# Designing a minibinder against a vacuolar ATPase F subunit

The target is the vacuolar H+-transporting two-sector ATPase F subunit from Entomospira.

Target sequence: MQYYVIGGEDVVLGFHMAGVAGSAVHDEEEVKESFREALSRSDVSVILIEESMADLIRDDVDNYIFSHEFPLICEIPGTQGRDQSRPSLRDLAVRAMGVKI

Starting binder: MSMADDIKKLLKAYEKAEKDGNIDDAREEVDKAAEEYKDDSDEAAKALKKLKRFVNTAGDNKELFLIFFENGFRDFILAYLKQ

Folding the sequences together gives this model.
Amino acid sequence: MQYYVIGGEDVVLGFHMAGVAGSAVHDEEEVKESFREALSRSDVSVILIEESMADLIRDDVDNYIFSHEFPLICEIPGTQGRDQSRPSLRDLAVRAMGVKI
Amino acid sequence: MSMADDIKKLLKAYEKAEKDGNIDDAREEVDKAAEEYKDDSDEAAKALKKLKRFVNTAGDNKELFLIFFENGFRDFILAYLKQ
Repeated sequence: MQYYVIGGEDVVLGFHMAGVAGSAVHDEEEVKESFREALSRSDVSVILIEESMADLIRDDVDNYIFSHEFPLICEIPGTQGRDQSRPSLRDLAVRAMGVKI
Repeated sequence: MSMADDIKKLLKAYEKAEKDGNIDDAREEVDKAAEEYKDDSDEAAKALKKLKRFVNTAGDNKELFLIFFENGFRDFILAYLKQ
């Protein structure tokens, strides 16, 4: 089982120091290429992708998540922390409980 | 048990694990929820099975567990809300 990280240089460096392979990416084209490469690797069980990079290819990521079981795709915060435009986990859970109650 | 009840239990389990670092109880709650819907094929049930795979993949790494739990649980909630 191996991980593959896609993100900015600081994120990738941090994971590389922990022995996790990955690609530093800077724009939508590079993110798409890195995503395709990660998907082509048979030894990758989990793709770790920085939230801002996943947003550049959102349709590709979401289509893959809902049509495939492997590899797992995990969106991680960048070095500046979680994207504040995303609702918190608690906010989403409260909405789900409130809407159905 | 409804999926809304499962969401409530999973949120409590996540927040407790985040506070005290005990991820075993949280993994057990995920396992129970996934087993409840093991034969279902709707999007929320699929996302719940993925959440189980996420937390099992994290193993005993507490920090990785919390990141993976959050990601899988977010996907589960979003799938539930779309139904």

Every structure and binding effect described here is a computer prediction, not a measurement.

## Mutant 1

Problem: How do I67L and L81K, both in binder helix 4, compare with the starting design?

Solution: Predicted binding is improved, making this mutant the incumbent, the design that later swaps build on. L67 rests against target C74, which isoleucine only grazed, so leucine's shape may fit better. K81 keeps leucine's contact with target A96, plausibly through its hydrocarbon stem.

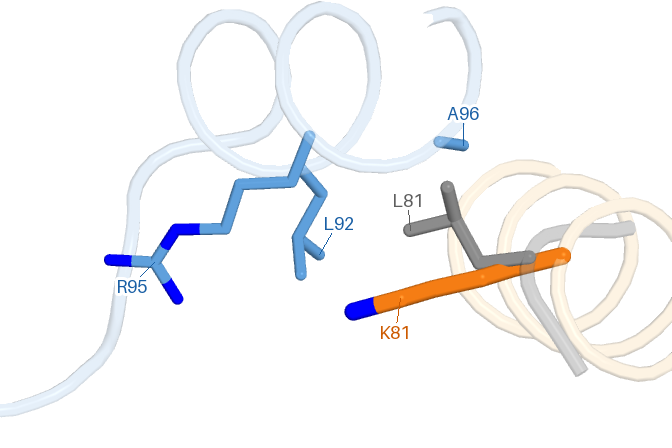
L81K beside target L92, R95 and A96, with the old side chain gray, the new one orange and target residues blue. These views use one predicted model apiece and draw its polar contacts as dashes; only those that persist from model to model count as bonds in the text.

## Mutant 2

Problem: What follows from F54Q in helix 3 and D75N in helix 4?

Solution: The mutant underperforms in silico, so the incumbent stays. Glutamine keeps the ring's contact with target L72 but loses I73, while position 75 only brushes target I65 and F66 either way. The cost cannot be assigned to one swap.

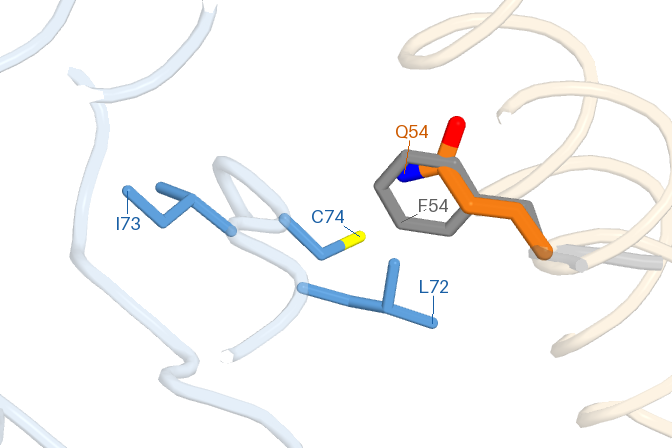
F54Q with target L72, I73 and C74.

## Mutant 3

Problem: T57A and N71S shorten side chains in helices 3 and 4. How does binding respond?

Solution: Predicted binding is stronger, and both swaps are kept. Position 57 trades contact with target M1 for a backbone hydrogen bond to Y3. S71 still touches target C74 but lacks asparagine's bond to the E75 backbone, and binder K50 loses its bonds too. Smaller residues may seat closer to the target's strands, though the contacts leave the gain largely unexplained.

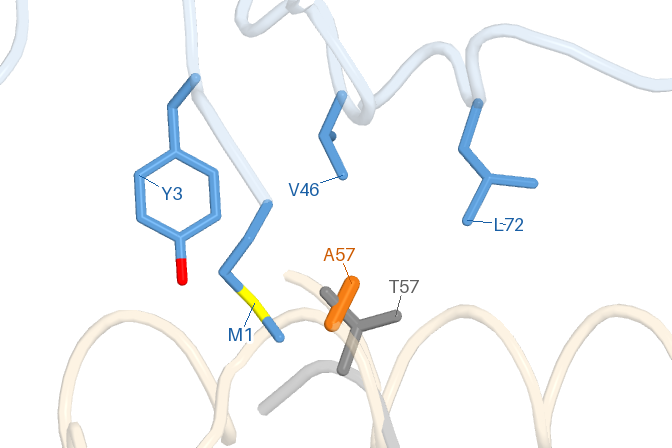
T57A with target M1, Y3, V46 and L72.

## Mutant 4

Problem: What happens with Y14K in helix 1 and Y80F in helix 4?

Solution: The modelled interface deteriorates sharply, and both swaps are dropped. K14 still meets target L89, but probably covers it less well than a ring. F80 retains target A96 while losing tyrosine's contact and backbone hydrogen bond with K100. Either change could be responsible.

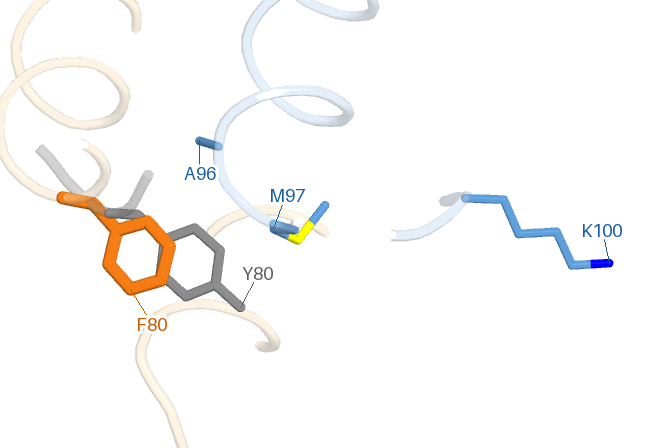
Y80F with target A96, M97 and K100.

## Mutant 5

Problem: A57V enlarges a side chain in helix 3, while F68G removes one from helix 4. What is the net effect?

Solution: This mutant outperforms the incumbent in silico and replaces it. V57 nestles against target Y3 and V46, and binder A58 takes over the backbone bond to Y3. G68 gives up the ring's contacts with target Y3, V46, L48 and C74. Valine may cover part of that hydrophobic patch with less crowding.

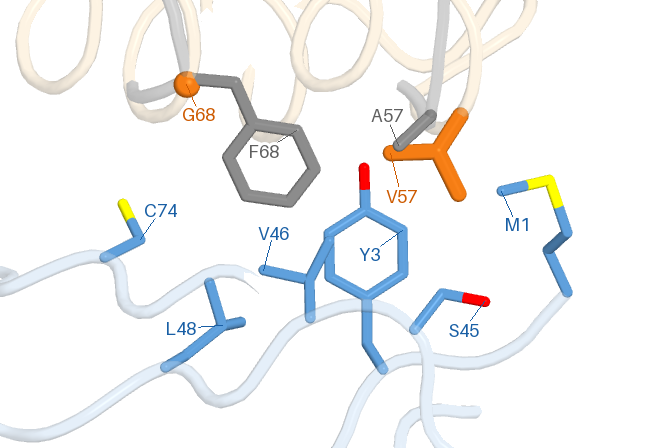
A57V and F68G with target M1, Y3, S45, V46, L48 and C74.

## Mutant 6

Problem: How does the binder fare with two charge reversals, R53E in helix 3 and E63R in helix 4?

Solution: The pair is predicted to boost binding and is carried forward. E53 adds target L72 to arginine's contact with F70, and position 63 remains peripheral. Neither forms a salt bridge with the target. Binder R74 no longer sits close to target R86, which may ease repulsion.

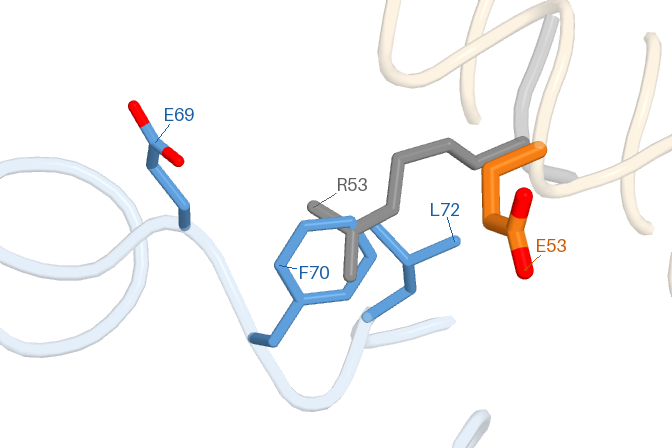
R53E with target E69, F70 and L72.

## Mutant 7

Problem: What comes of I7M in helix 1 together with F54W in helix 3?

Solution: Predicted binding is much weaker, and the incumbent stands. Both residues keep their target partners: A93 and M97 for M7, and V46, L72, I73 and C74 for W54. The bulkier ring may displace its neighbours, since binder E53 loses target F70, but the contacts hardly explain so large a drop.

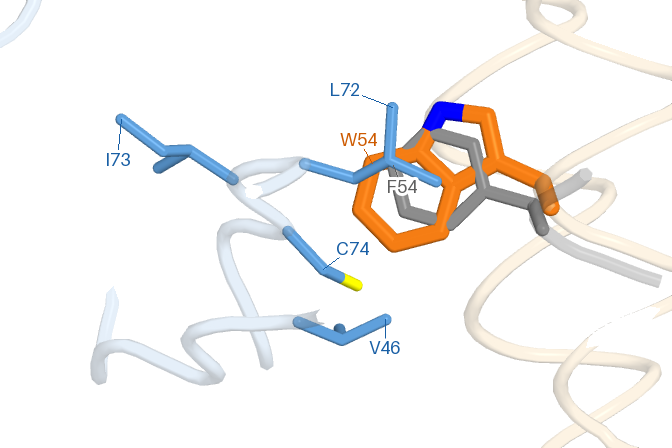
F54W with target V46, L72, I73 and C74.

## Mutant 8

Problem: V57Y puts a ring in helix 3, and L67I restores the original residue in helix 4. What results?

Solution: The mutant underperforms badly in silico and is discarded. Y57 reaches additional target residues, including F70 and L72, while I67 loses target I76. Tyrosine may be too large for a site that accepts alanine and valine, or the return to isoleucine may hurt. More contacts need not mean a better fit.

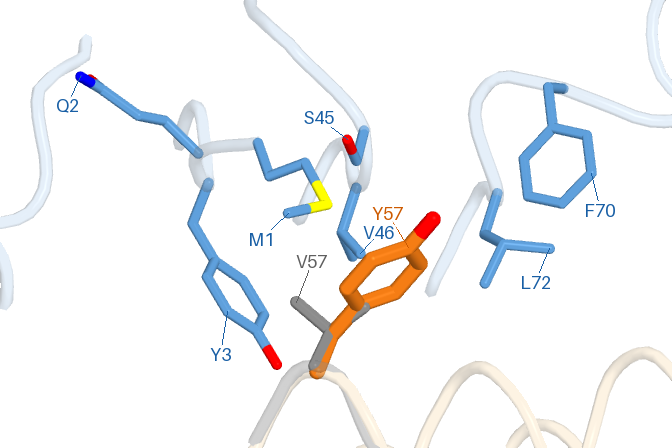
V57Y with target M1, Q2, Y3, S45, V46, F70 and L72.

## Mutant 9

Problem: How do E15D in helix 1 and R74E in helix 4 affect binding?

Solution: Predicted binding is reduced, so neither is kept. D15, one carbon shorter than glutamate, loses the salt bridge to target R90. E74 gains one with target R86 but surrenders arginine's hydrogen bond to the P87 backbone and its contact with L89. The new charge pair apparently cannot repay these losses.

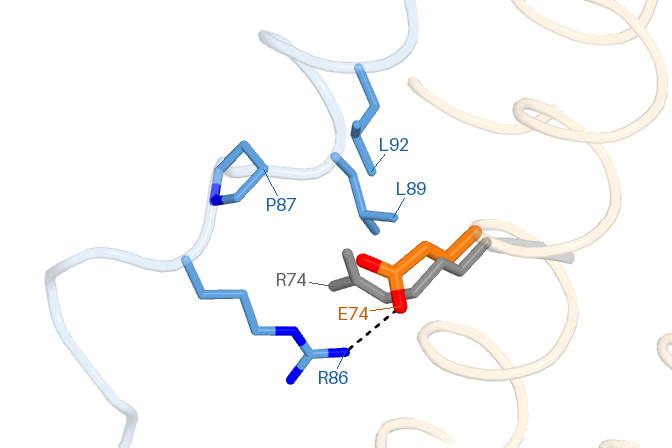
R74E with target R86, P87, L89 and L92.

## Mutant 10

Problem: What do I7K and L11F, a turn apart in helix 1, do together?

Solution: They are predicted to diminish binding, leaving the incumbent in place. K7 loses target A93, which F11 picks up alongside L89 and R90. Binder A4, R74 and Y80 each lose a contact with the same target helix, suggesting that the added charge or bulk disturbs its seating.

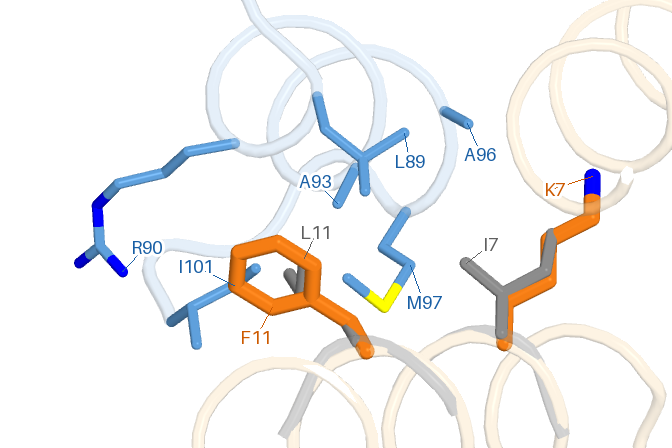
L11F and I7K with target L89, R90, A93, A96, M97 and I101.

## Mutant 11

Problem: E43Q and A47Q place two glutamines in helix 3. What is the outcome?

Solution: The modelled interface improves, giving a new incumbent. Neither old residue engaged the target consistently. Both glutamines now lean on target F66, with Q43 hydrogen-bonding to its backbone and Q47 to that of I65. Binder K50 also regains its bond to target I65. Amides can donate to exposed carbonyls near a helix end, which probably suits this site.

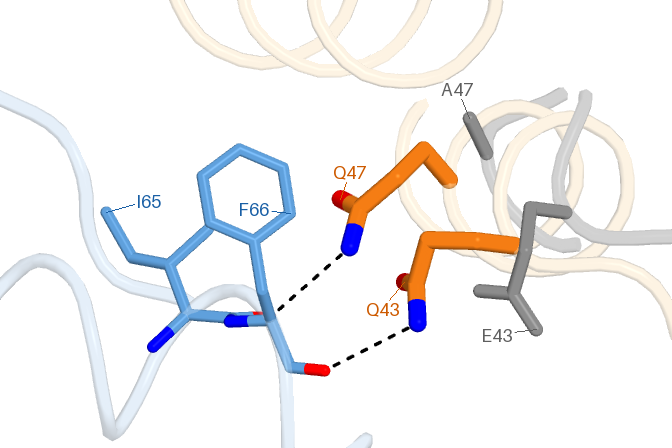
A47Q and E43Q with target I65 and F66.

## Mutant 12

Problem: How does a mutant with F54N in helix 3 and L67D in helix 4 compare?

Solution: Its predicted binding is weaker, and it is set aside. Of the ring's four target partners, N54 keeps only L72. D67 forms a salt bridge with target R82 but puts a charge against hydrophobic I76. Lost packing and the cost of burying that charge may outweigh the bridge.

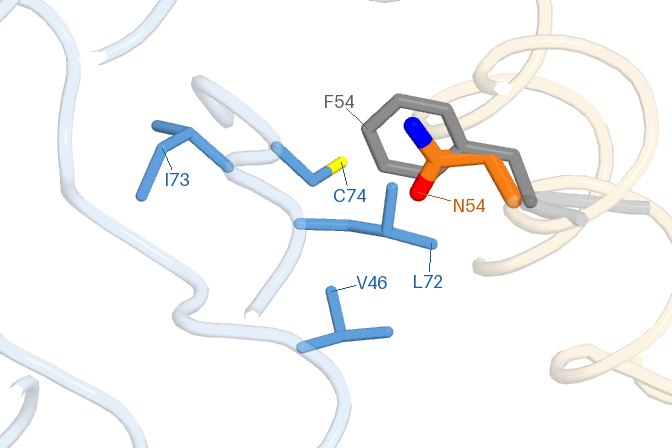
F54N with target V46, L72, I73 and C74.

## Mutant 13

Problem: What happens when K46R and F54Q in helix 3 join I77L in helix 4?

Solution: The trio is predicted to boost binding and becomes the incumbent. R46 forms a salt bridge with target E69, which lysine scarcely reached. L77 keeps target L92 and A93. Q54 sheds some packing but touches target L72 and hydrogen-bonds to the I73 backbone, a bond absent in mutant 2 and with the shorter asparagine. Its value may therefore depend on context, or the other swaps may supply the gain.

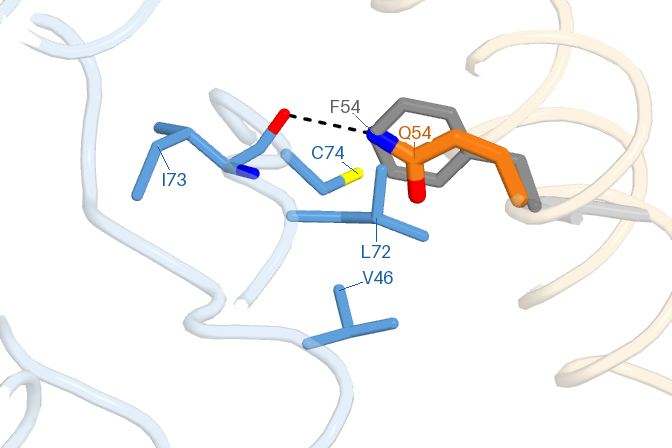
F54Q with target V46, L72, I73 and C74.

## Mutant 14

Problem: What is the effect of A4H in helix 1 with K50R in helix 3?

Solution: Predicted binding is reduced, and both swaps are dropped. H4 touches target M97 as alanine did. R50 keeps lysine's hydrogen bonds to the backbone of target I65 and H68, adding Y64, E69 and P71. These richer contacts do not explain the decline.

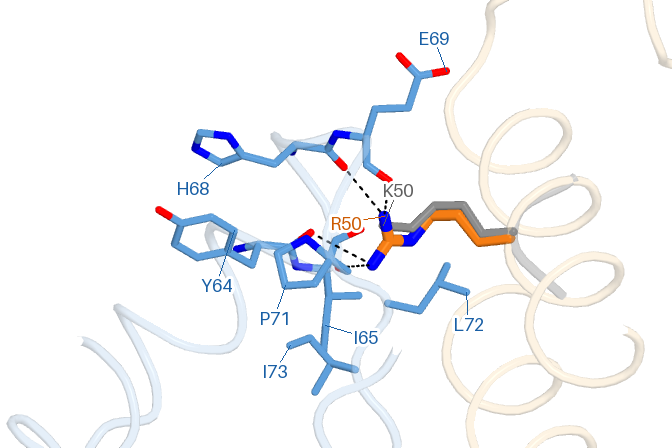
K50R with target Y64, I65, H68, E69, P71, L72 and I73.

## Mutant 15

Problem: How do F73Y and D75L, both in helix 4, perform?

Solution: The modelled interface deteriorates greatly, so the incumbent holds. Y73 still meets target L89 and L75 still meets target I65, but binder Q47 loses its bond to the I65 backbone. Leucine may disturb that polar network, or tyrosine's hydroxyl may suit its hydrophobic surroundings poorly.

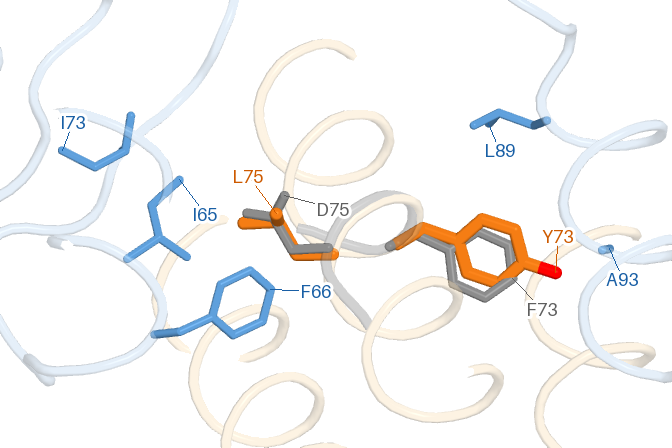
D75L and F73Y with target I65, F66, I73, L89 and A93.

## Mutant 16

Problem: What results from I7G, E53S and F73W, in helices 1, 3 and 4 respectively?

Solution: The mutant underperforms in silico and is not kept. S53 settles against target L72 and W73 additionally reaches target A93, but G7 loses A93 and nearly all contact with M97. Glycine removes hydrophobic surface and tends to destabilize helices, making it a plausible but unproven cause.

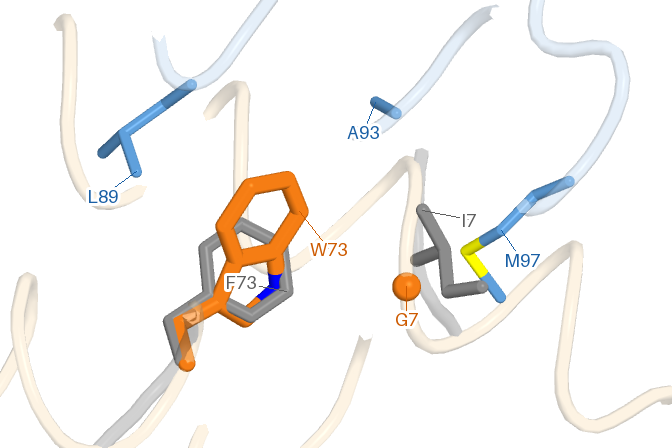
F73W and I7G with target L89, A93 and M97.

## The overall best design

Mutant 13 is the best design, with a confidently modelled interface and far stronger predicted binding than the start.

Its sequence: MSMADDIKKLLKAYEKAEKDGNIDDAREEVDKAAEEYKDDSDQAARQLKKLKEQVNVAGDNKRLFLLGFESGFRDFLLAYKKQ

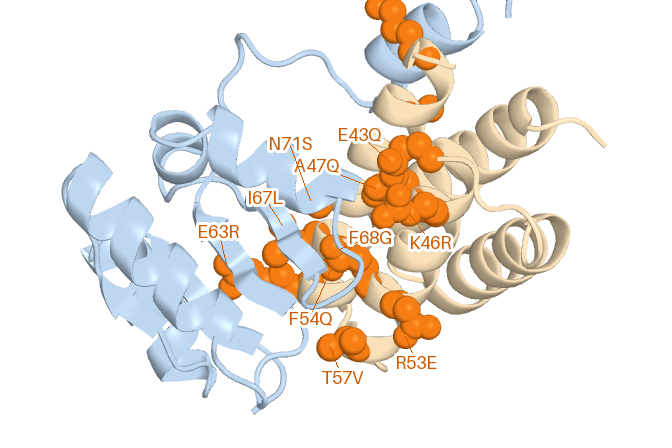
The final complex, with the target pale blue, the binder pale orange and side chains that differ from the start as orange spheres.

## What this target wants

The predictions favor hydrophobic cover for the target's L89–M97 helix, supplied by binder I7, L11, Y14, F73, L77 and Y80. At its edge, they favor the long charged side chains of binder E15, which pairs with target R90, and R74, which bonds to the P87 backbone. Binder E70 pairs with target R82 throughout the start and final designs.

Along the target's strands, modest sizes are favored: valine at binder 57, leucine at 67, glycine at 68 and serine at 71. Position 54 accommodates phenylalanine or a backbone-bonded glutamine. Around target I65–E69, the models prefer hydrogen-bond donors at binder Q43, Q47 and K50, with R46 supplying a salt bridge.

The predictions disfavor mutants with bulkier rings at binder 54, 57 or 73, replacements for I7 or both tyrosines, leucine at 75, or salt bridges gained at the expense of packing. Since every swap came with others, these preferences remain inferences about individual positions.